Substitutions in a nanobody against an OmpA-like domain

The target, an OmpA-like domain-containing protein from Candidatus Thiomargarita nelsonii: MALTLQPGTERQLEALVAVLINLPNLTVEIHGHTDIQPFAGFSLVESKKRNKILSDKRAATVADALNSRGIDKTRLKIYGHGQEQPLIPVNSPDAWAKNRRVEIKVK

The starting binder, a nanobody of 116 residues: QVQLVESGGGLVQPGGRLRLSCAASGFTSTNFVVQWYRQSPGTERELVAAITIGEGRADYGDSVKGRFTISRDNAKTTVYLEMNSLKPEDTATYYCSADYLLRDYWGRGTQVTVSS

Backbone model:
Amino acid sequence: MALTLQPGTERQLEALVAVLINLPNLTVEIHGHTDIQPFAGFSLVESKKRNKILSDKRAATVADALNSRGIDKTRLKIYGHGQEQPLIPVNSPDAWAKNRRVEIKVK
Amino acid sequence: QVQLVESGGGLVQPGGRLRLSCAASGFTSTNFVVQWYRQSPGTERELVAAITIGEGRADYGDSVKGRFTISRDNAKTTVYLEMNSLKPEDTATYYCSADYLLRDYWGRGTQVTVSS
């Protein structure tokens, strides 16, 4: 099962927790992503490094939210992809908004 | 409810110093990054500095490296930007921001004016 989290994700997280409680052998991959916009004031190389950190943190905050709702951290795998895996590889504000995301994969 | 509130801006002479504060509340995790941005009229918003709240790892833009220091308090509820050796080109509205649970949170900004 795969899903992309929406902003203000409380209801999606509660639904996911219900599934994970009822199916205790499932694990969750949490994939964080950023858009490709460079940070003004930083080089392109530094922007990519910063985006990697940001994507790690996006995934980590979701993992913390699941853990606080009773899901053991051993069931949660975090992956930050920075800007390197765009959902929509187009240089537009709409594409950037969709690329800034967290994807959940239940295994 | 998540909130970010900046303070500490003001008027200062070139070569002076200021300390900005960003009070962060309503976060339930320390797995986030607080960022300082600045913007002058007619320009794009520029990322100035960032800190990972949990680890305290700081990053700086090239234009402020060596002059500005970002930090947070022991309670991890306030983020500081120490600005030294201020120049007229540092004049801007400074904003703190955080990306948390797929939402961008922004303070209202605090004005810094560096003028002789």

The site centers on a helical stretch of the target that includes R50, K57, R58, T61 and D64. The F39 to F42 loop lies toward one end, and the N-terminal segment and strand residues R101 and V102 lie beside CDR3. Numbering is sequential along each chain and follows no antibody scheme. Nothing here is measured: the structures are predicted, and each effect is judged by a computed interface score.

The first candidate makes two CDR3 substitutions, Y to P at position 100 and L to I at 102. Y100 rests on target T61, and L102 on target L5, R101 and V102. The pair is predicted to weaken binding greatly, and no reliable complex emerges. Proline restricts the backbone and isoleucine branches close to it, so either could distort the loop. Neither is kept.

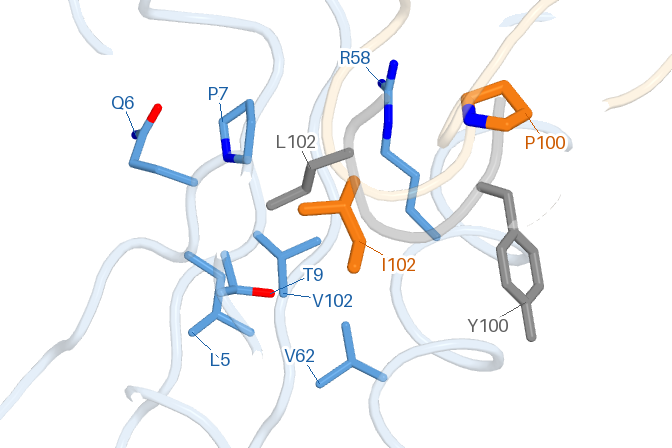
Y to P at 100 and L to I at 102 near target L5, R58 and V102, with old side chains gray, new ones orange and target residues blue. Dashes in these pictures mark polar contacts in a single prediction; the text follows the consensus of the predictions, so the two can differ.

In CDR1, F goes to Y at position 32, where the phenyl ring only grazes target K57. This candidate ranks worse than the start. Tyrosine grazes K57 just as lightly, so the contacts do not explain the decline.

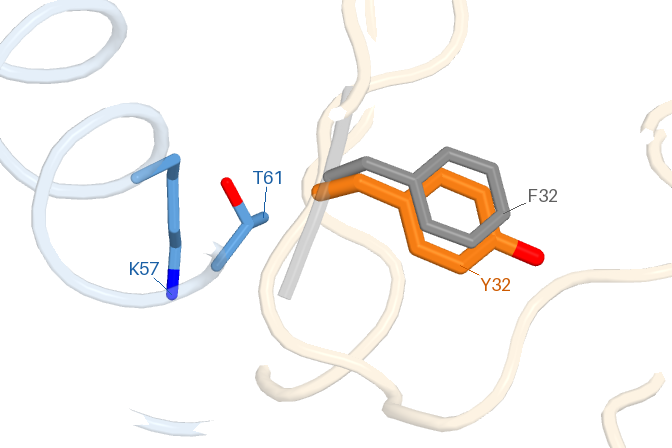
F to Y at 32, with target K57 and T61.

Next is L to K at position 101, a CDR3 residue lying against target T61 and V62. The substitution is expected to hurt badly. The binder has no dependable placement, probably because a charged amine is costly to bury against this largely nonpolar patch.

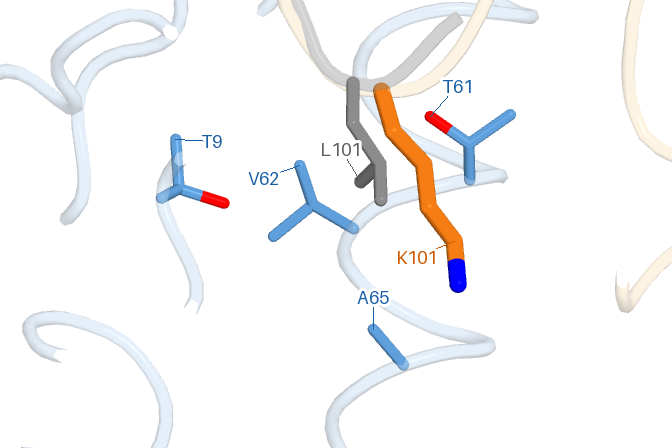
L to K at 101, laid onto the earlier design's pose, with target T61, V62 and A65.

Q to E at position 35 alters a CDR1 residue that hydrogen bonds to target R50. Binding is predicted to strengthen, and this becomes the best design so far. The hydrogen bond turns into a salt bridge, and binder R103 gains contact with target G8. Glutamate has nearly the shape of glutamine, so it likely adds attraction to the arginine without needing more room.

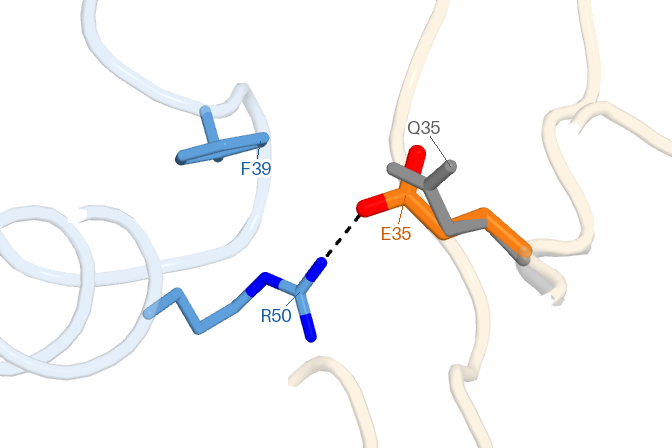
Q to E at 35, with target F39 and R50.

With E35 in place, S becomes R at position 29. This CDR1 serine sits against target D64 and hydrogen bonds to it. The candidate is far inferior by the score and yields no trustworthy pose. Although arginine complements aspartate in charge, it may be too long for a spot that suits a short hydrogen bond donor.

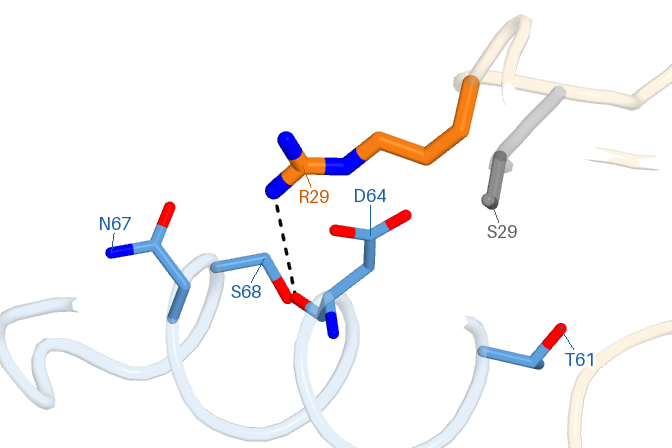
S to R at 29, with target T61, D64 and S68.

Nearby, N to L at position 31 replaces the binder's other hydrogen bond partner for target D64, a residue that also touches target A60. Predicted binding weakens sharply, and the complex is too uncertain to read. Leucine is similar in size but cannot donate the bond, which may leave the carboxylate covered and unsatisfied.

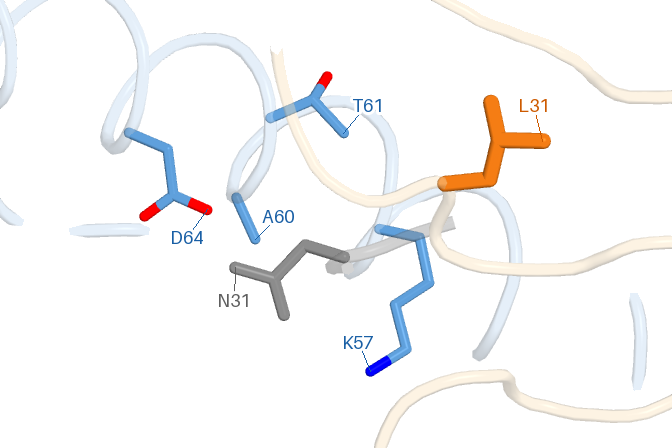
N to L at 31, laid onto the earlier design's pose, with target A60 and D64.

Another candidate combines S to Y at position 29 with D to N at 99. S29 bonds to target D64, while D99 in CDR3 touches target L54 and forms a salt bridge with R58. It ranks far worse, with no credible pose. Bulk at 29 and loss of charge at 99 are both plausible causes, and the pairing cannot separate them.

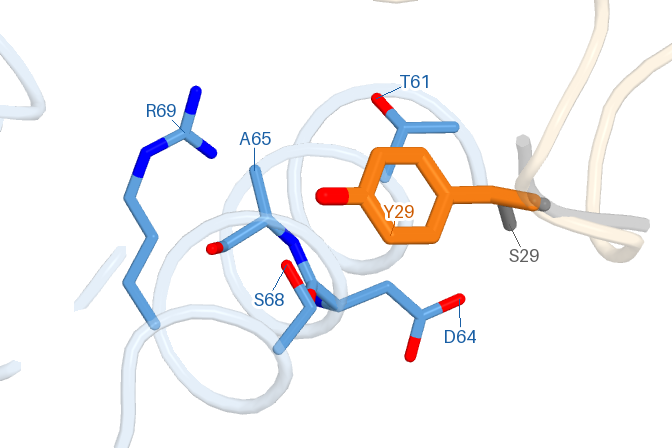
S to Y at 29, laid onto the earlier design's pose, with target D64, A65 and S68.

F to L at position 32 comes together with D to E at 99. The phenylalanine skims target K57, and the aspartate meets target L54 and R58. The pair is expected to help, and both join E35 in the best design so far. L32 now brushes target T61, E99 keeps the R58 salt bridge without the L54 contact, and binder D62 settles against target G41. A longer acid may reach R58 more comfortably, or a smaller residue at 32 may let CDR1 sit better, but neither substitution can take the credit alone.

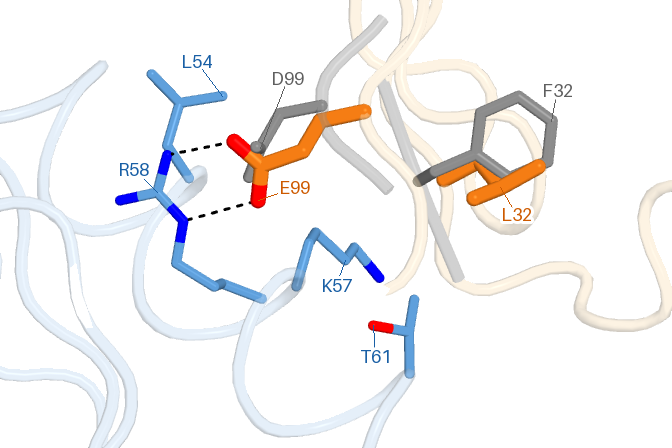
F to L at 32 and D to E at 99, with target L54, K57, R58 and T61.

In CDR2, A goes to G at position 50, where the alanine makes only faint contact with target R50. The result is superior by the score, so G50 is carried forward. Glycine hardly touches the arginine either, but binder D59 gains contact with target F42. Removing the methyl group may give neighboring residues room to fit more closely.

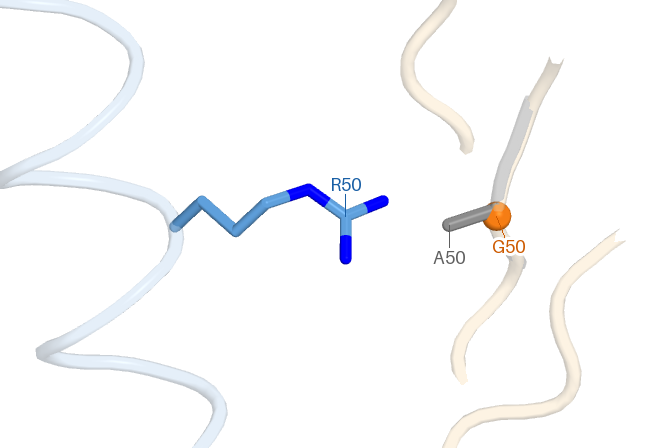
A to G at 50, with target R50.

The next candidate pairs N to Y at position 31 with L to T at 101. N31 meets target A60 and D64. In the best design so far, L101 lies against target L13 and V62 and shares a backbone hydrogen bond with G8. The pair is expected to hurt severely, and no convincing complex forms. Tyrosine may crowd D64, and threonine offers less nonpolar surface, though their shares of the loss are unknown.

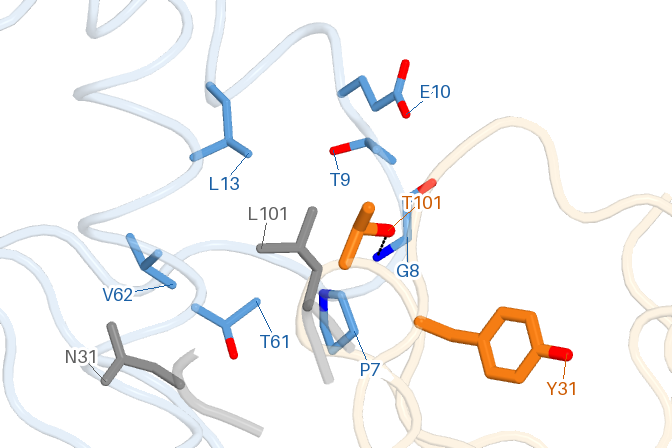
N to Y at 31 and L to T at 101, with target G8, L13, T61 and V62.

Y to F at position 100 removes the hydroxyl from the ring lying on target T61. The ranking is about the same, and Y100 stays. Phenylalanine keeps that contact, suggesting that the hydroxyl contributes little. The backbone bond from binder L101 to target G8 and the contact of binder L102 with target P7 disappear without evident cost.

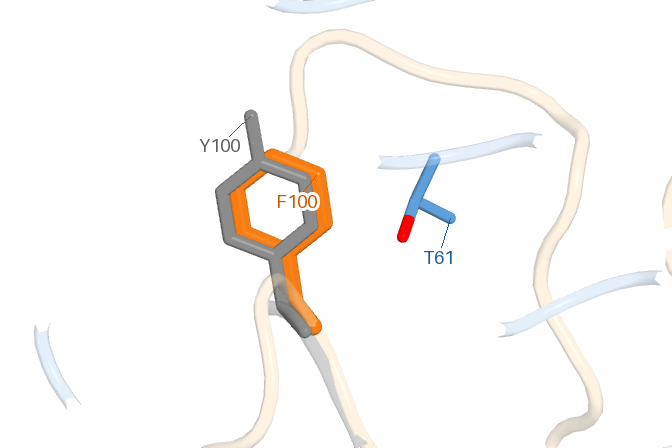
Y to F at 100, with target T61.

E to Q at position 35 is combined with D to S at 59 in CDR2. Both acids form salt bridges with target R50, and D59 also touches target F42. This is predicted to weaken binding. Both bridges become hydrogen bonds, the F42 contact goes, and binder V33 loses target L54. Together with the earlier gain at 35, this suggests that R50 prefers charged partners, although the effect at 59 is not isolated.

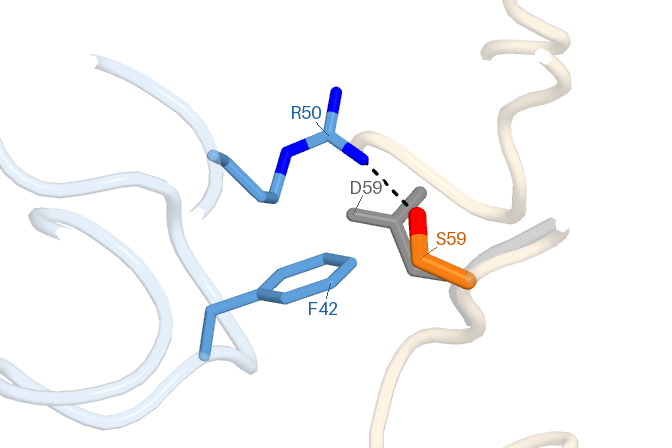
D to S at 59, with target F42 and R50.

R to L at position 57 changes a CDR2 residue resting on target I53. Predicted binding is essentially unchanged, and the substitution is not adopted. Leucine makes no lasting target contact, while binder L101 picks up target A65. The I53 contact appears dispensable.

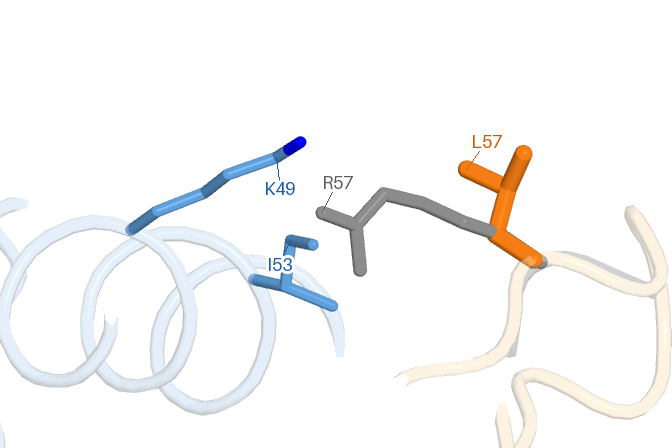
R to L at 57, with target K49 and I53.

Back in CDR3, L goes to I at position 101, whose leucine contacts target G8, L13 and V62. The two designs are about level by the score, so leucine remains. Isoleucine retains only the L13 contact. Set beside the lysine result, this suggests that nonpolar character matters more here than exact shape.

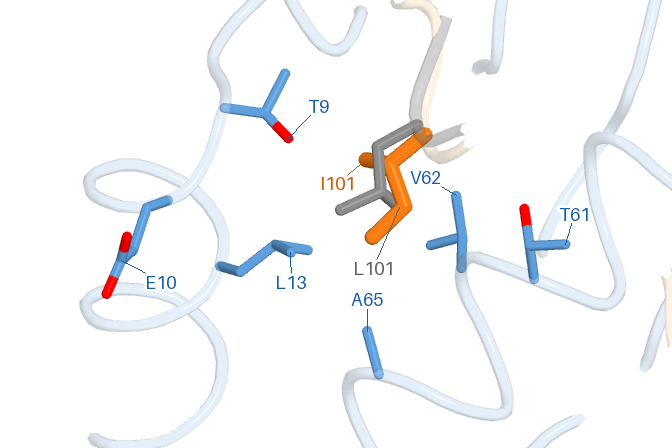
L to I at 101, with target L13, T61 and V62.

Two CDR2 substitutions follow, T to N at position 52 and R to I at 57. The old residues lie against target K57 and I53, respectively. The candidate ranks far worse. N52 scarcely reaches K57, and I57 has no stable contact. Binder S29 gains target T61, but the bridge from E35 to target R50 is lost, as are the contacts of binder V33 with target L54 and binder L47 with target F39. The binder seems to shift as a whole. The tolerance of leucine at 57 casts suspicion on N52, but isoleucine could behave differently.

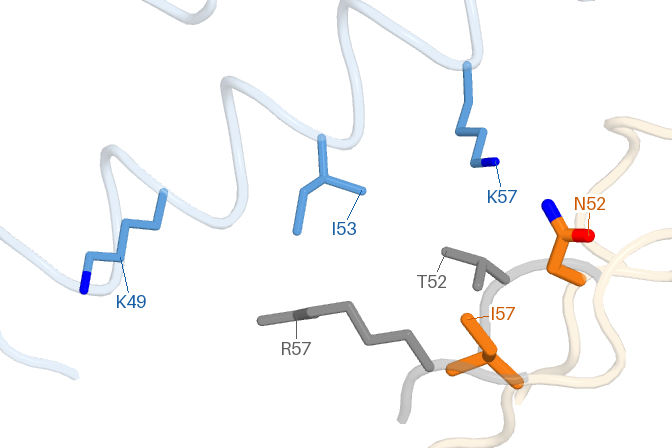
T to N at 52 and R to I at 57, with target K49, I53 and K57.

L to M at position 102 alters a CDR3 residue nestled among target L5, P7, R58, R101 and V102. It is expected neither to help nor to hurt appreciably, and L102 stays. Methionine keeps L5, R58 and V102 and trades the other two for T9. A flexible nonpolar chain can apparently fill much the same space.

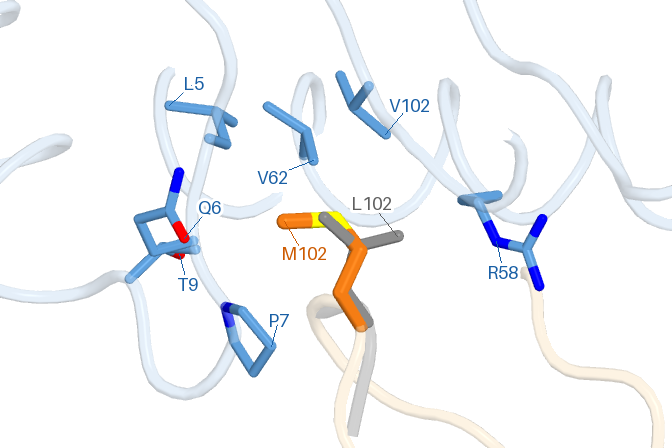
L to M at 102, with target L5, P7, T9, R58 and V102.

T to I at position 52 replaces the threonine lying against target K57. This ranks about the same and is not kept. Isoleucine preserves the contact, perhaps because it shares threonine's branched shape, and binder N31 gains a hydrogen bond and packing with K57. Target E46 loses both a salt bridge with binder K65 and an unfavorable closeness to binder D62, changes that may offset each other.

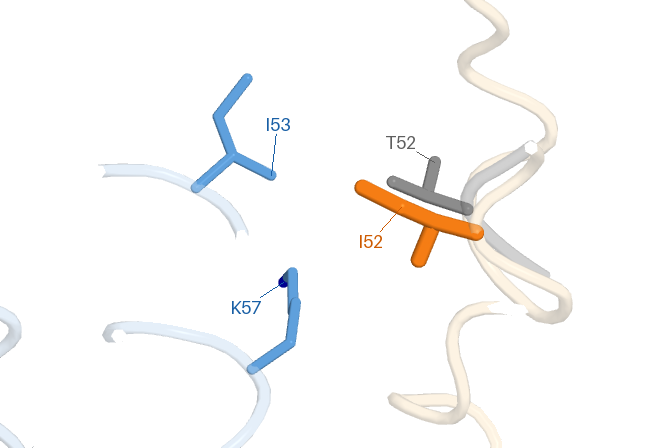
T to I at 52, with target I53 and K57.

Also in CDR2, E becomes F at position 55, where the glutamate forms a salt bridge with target K57. A large drop in binding is predicted. Phenylalanine finds no consistent partner. Binder S29 gains target T61, V33 loses target L54, and D62 and K65 part from target E46. Those last changes also occur with I52 at no apparent cost, so the missing charge pair is the likelier cause.

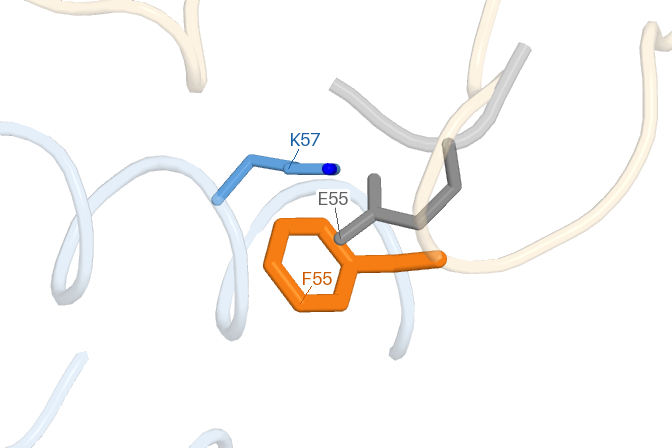
E to F at 55, with the old binder laid onto the new pose and target K57 drawn.

V to R at position 33 is tried with D to M at 59. V33 in CDR1 lies against target L54 and K57, and D59 touches target F42 and pairs with target R50. The candidate is much inferior by the score. R33 brings a positive charge close to R50, M59 contacts target E46 and R50 without a salt bridge, and binder L47 loses its R50 contact. Added repulsion and lost attraction could both contribute.

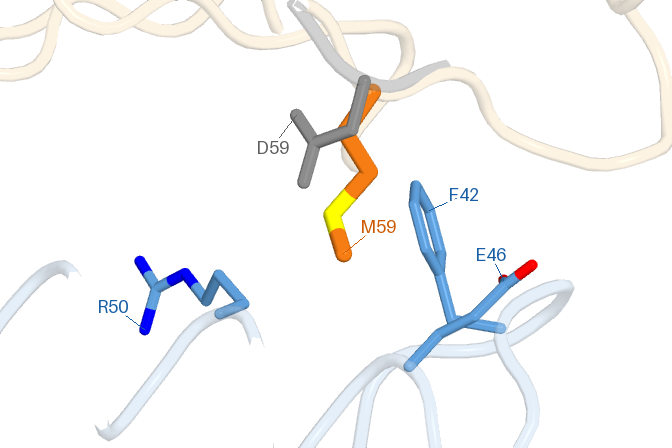
D to M at 59, with target F42, E46 and R50.

The best design overall carries F to L at 32, Q to E at 35, A to G at 50 and D to E at 99. It ranks far better than the start, and its interface is predicted with confidence.

Its sequence: QVQLVESGGGLVQPGGRLRLSCAASGFTSTNLVVEWYRQSPGTERELVAGITIGEGRADYGDSVKGRFTISRDNAKTTVYLEMNSLKPEDTATYYCSAEYLLRDYWGRGTQVTVSS

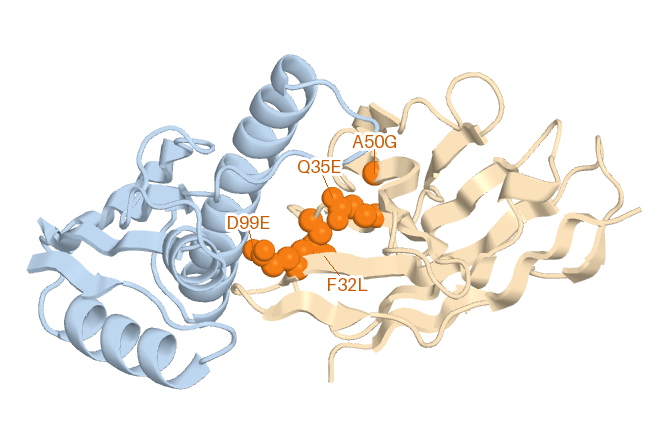
The whole final complex, with the target pale blue, the binder pale orange and side chains that differ from the start as orange spheres.

The predictions favor a binder that meets the target's basic helical face with acids: E35 and D59 for target R50, E55 for target K57, and E99 for target R58. Support is most direct at 35 and 55, since 59 and 99 change only alongside other positions. Target D64 appears to want small hydrogen bond donors, supplied by S29 and N31.

Nonpolar contacts flank these polar pairs. Binder L47 covers target F39 and F42, V33 meets target L54, and an aromatic ring at 100 lies on target T61. Leucine or isoleucine at 101 suits the patch around target L13, and leucine or methionine at 102 suits target L5 and V102. Glycine is favored over alanine at binder position 50, while 52 tolerates isoleucine and 57 tolerates leucine.

On the same computed evidence, a designer should avoid long or bulky residues at 29, loss of the small polar side chain at 31, tyrosine at 32, lysine at 101, and removal of the acids facing the helix. Proline at 100, asparagine at 52 and a positive charge near target R50 also deserve caution, though each appears only in a pair of substitutions.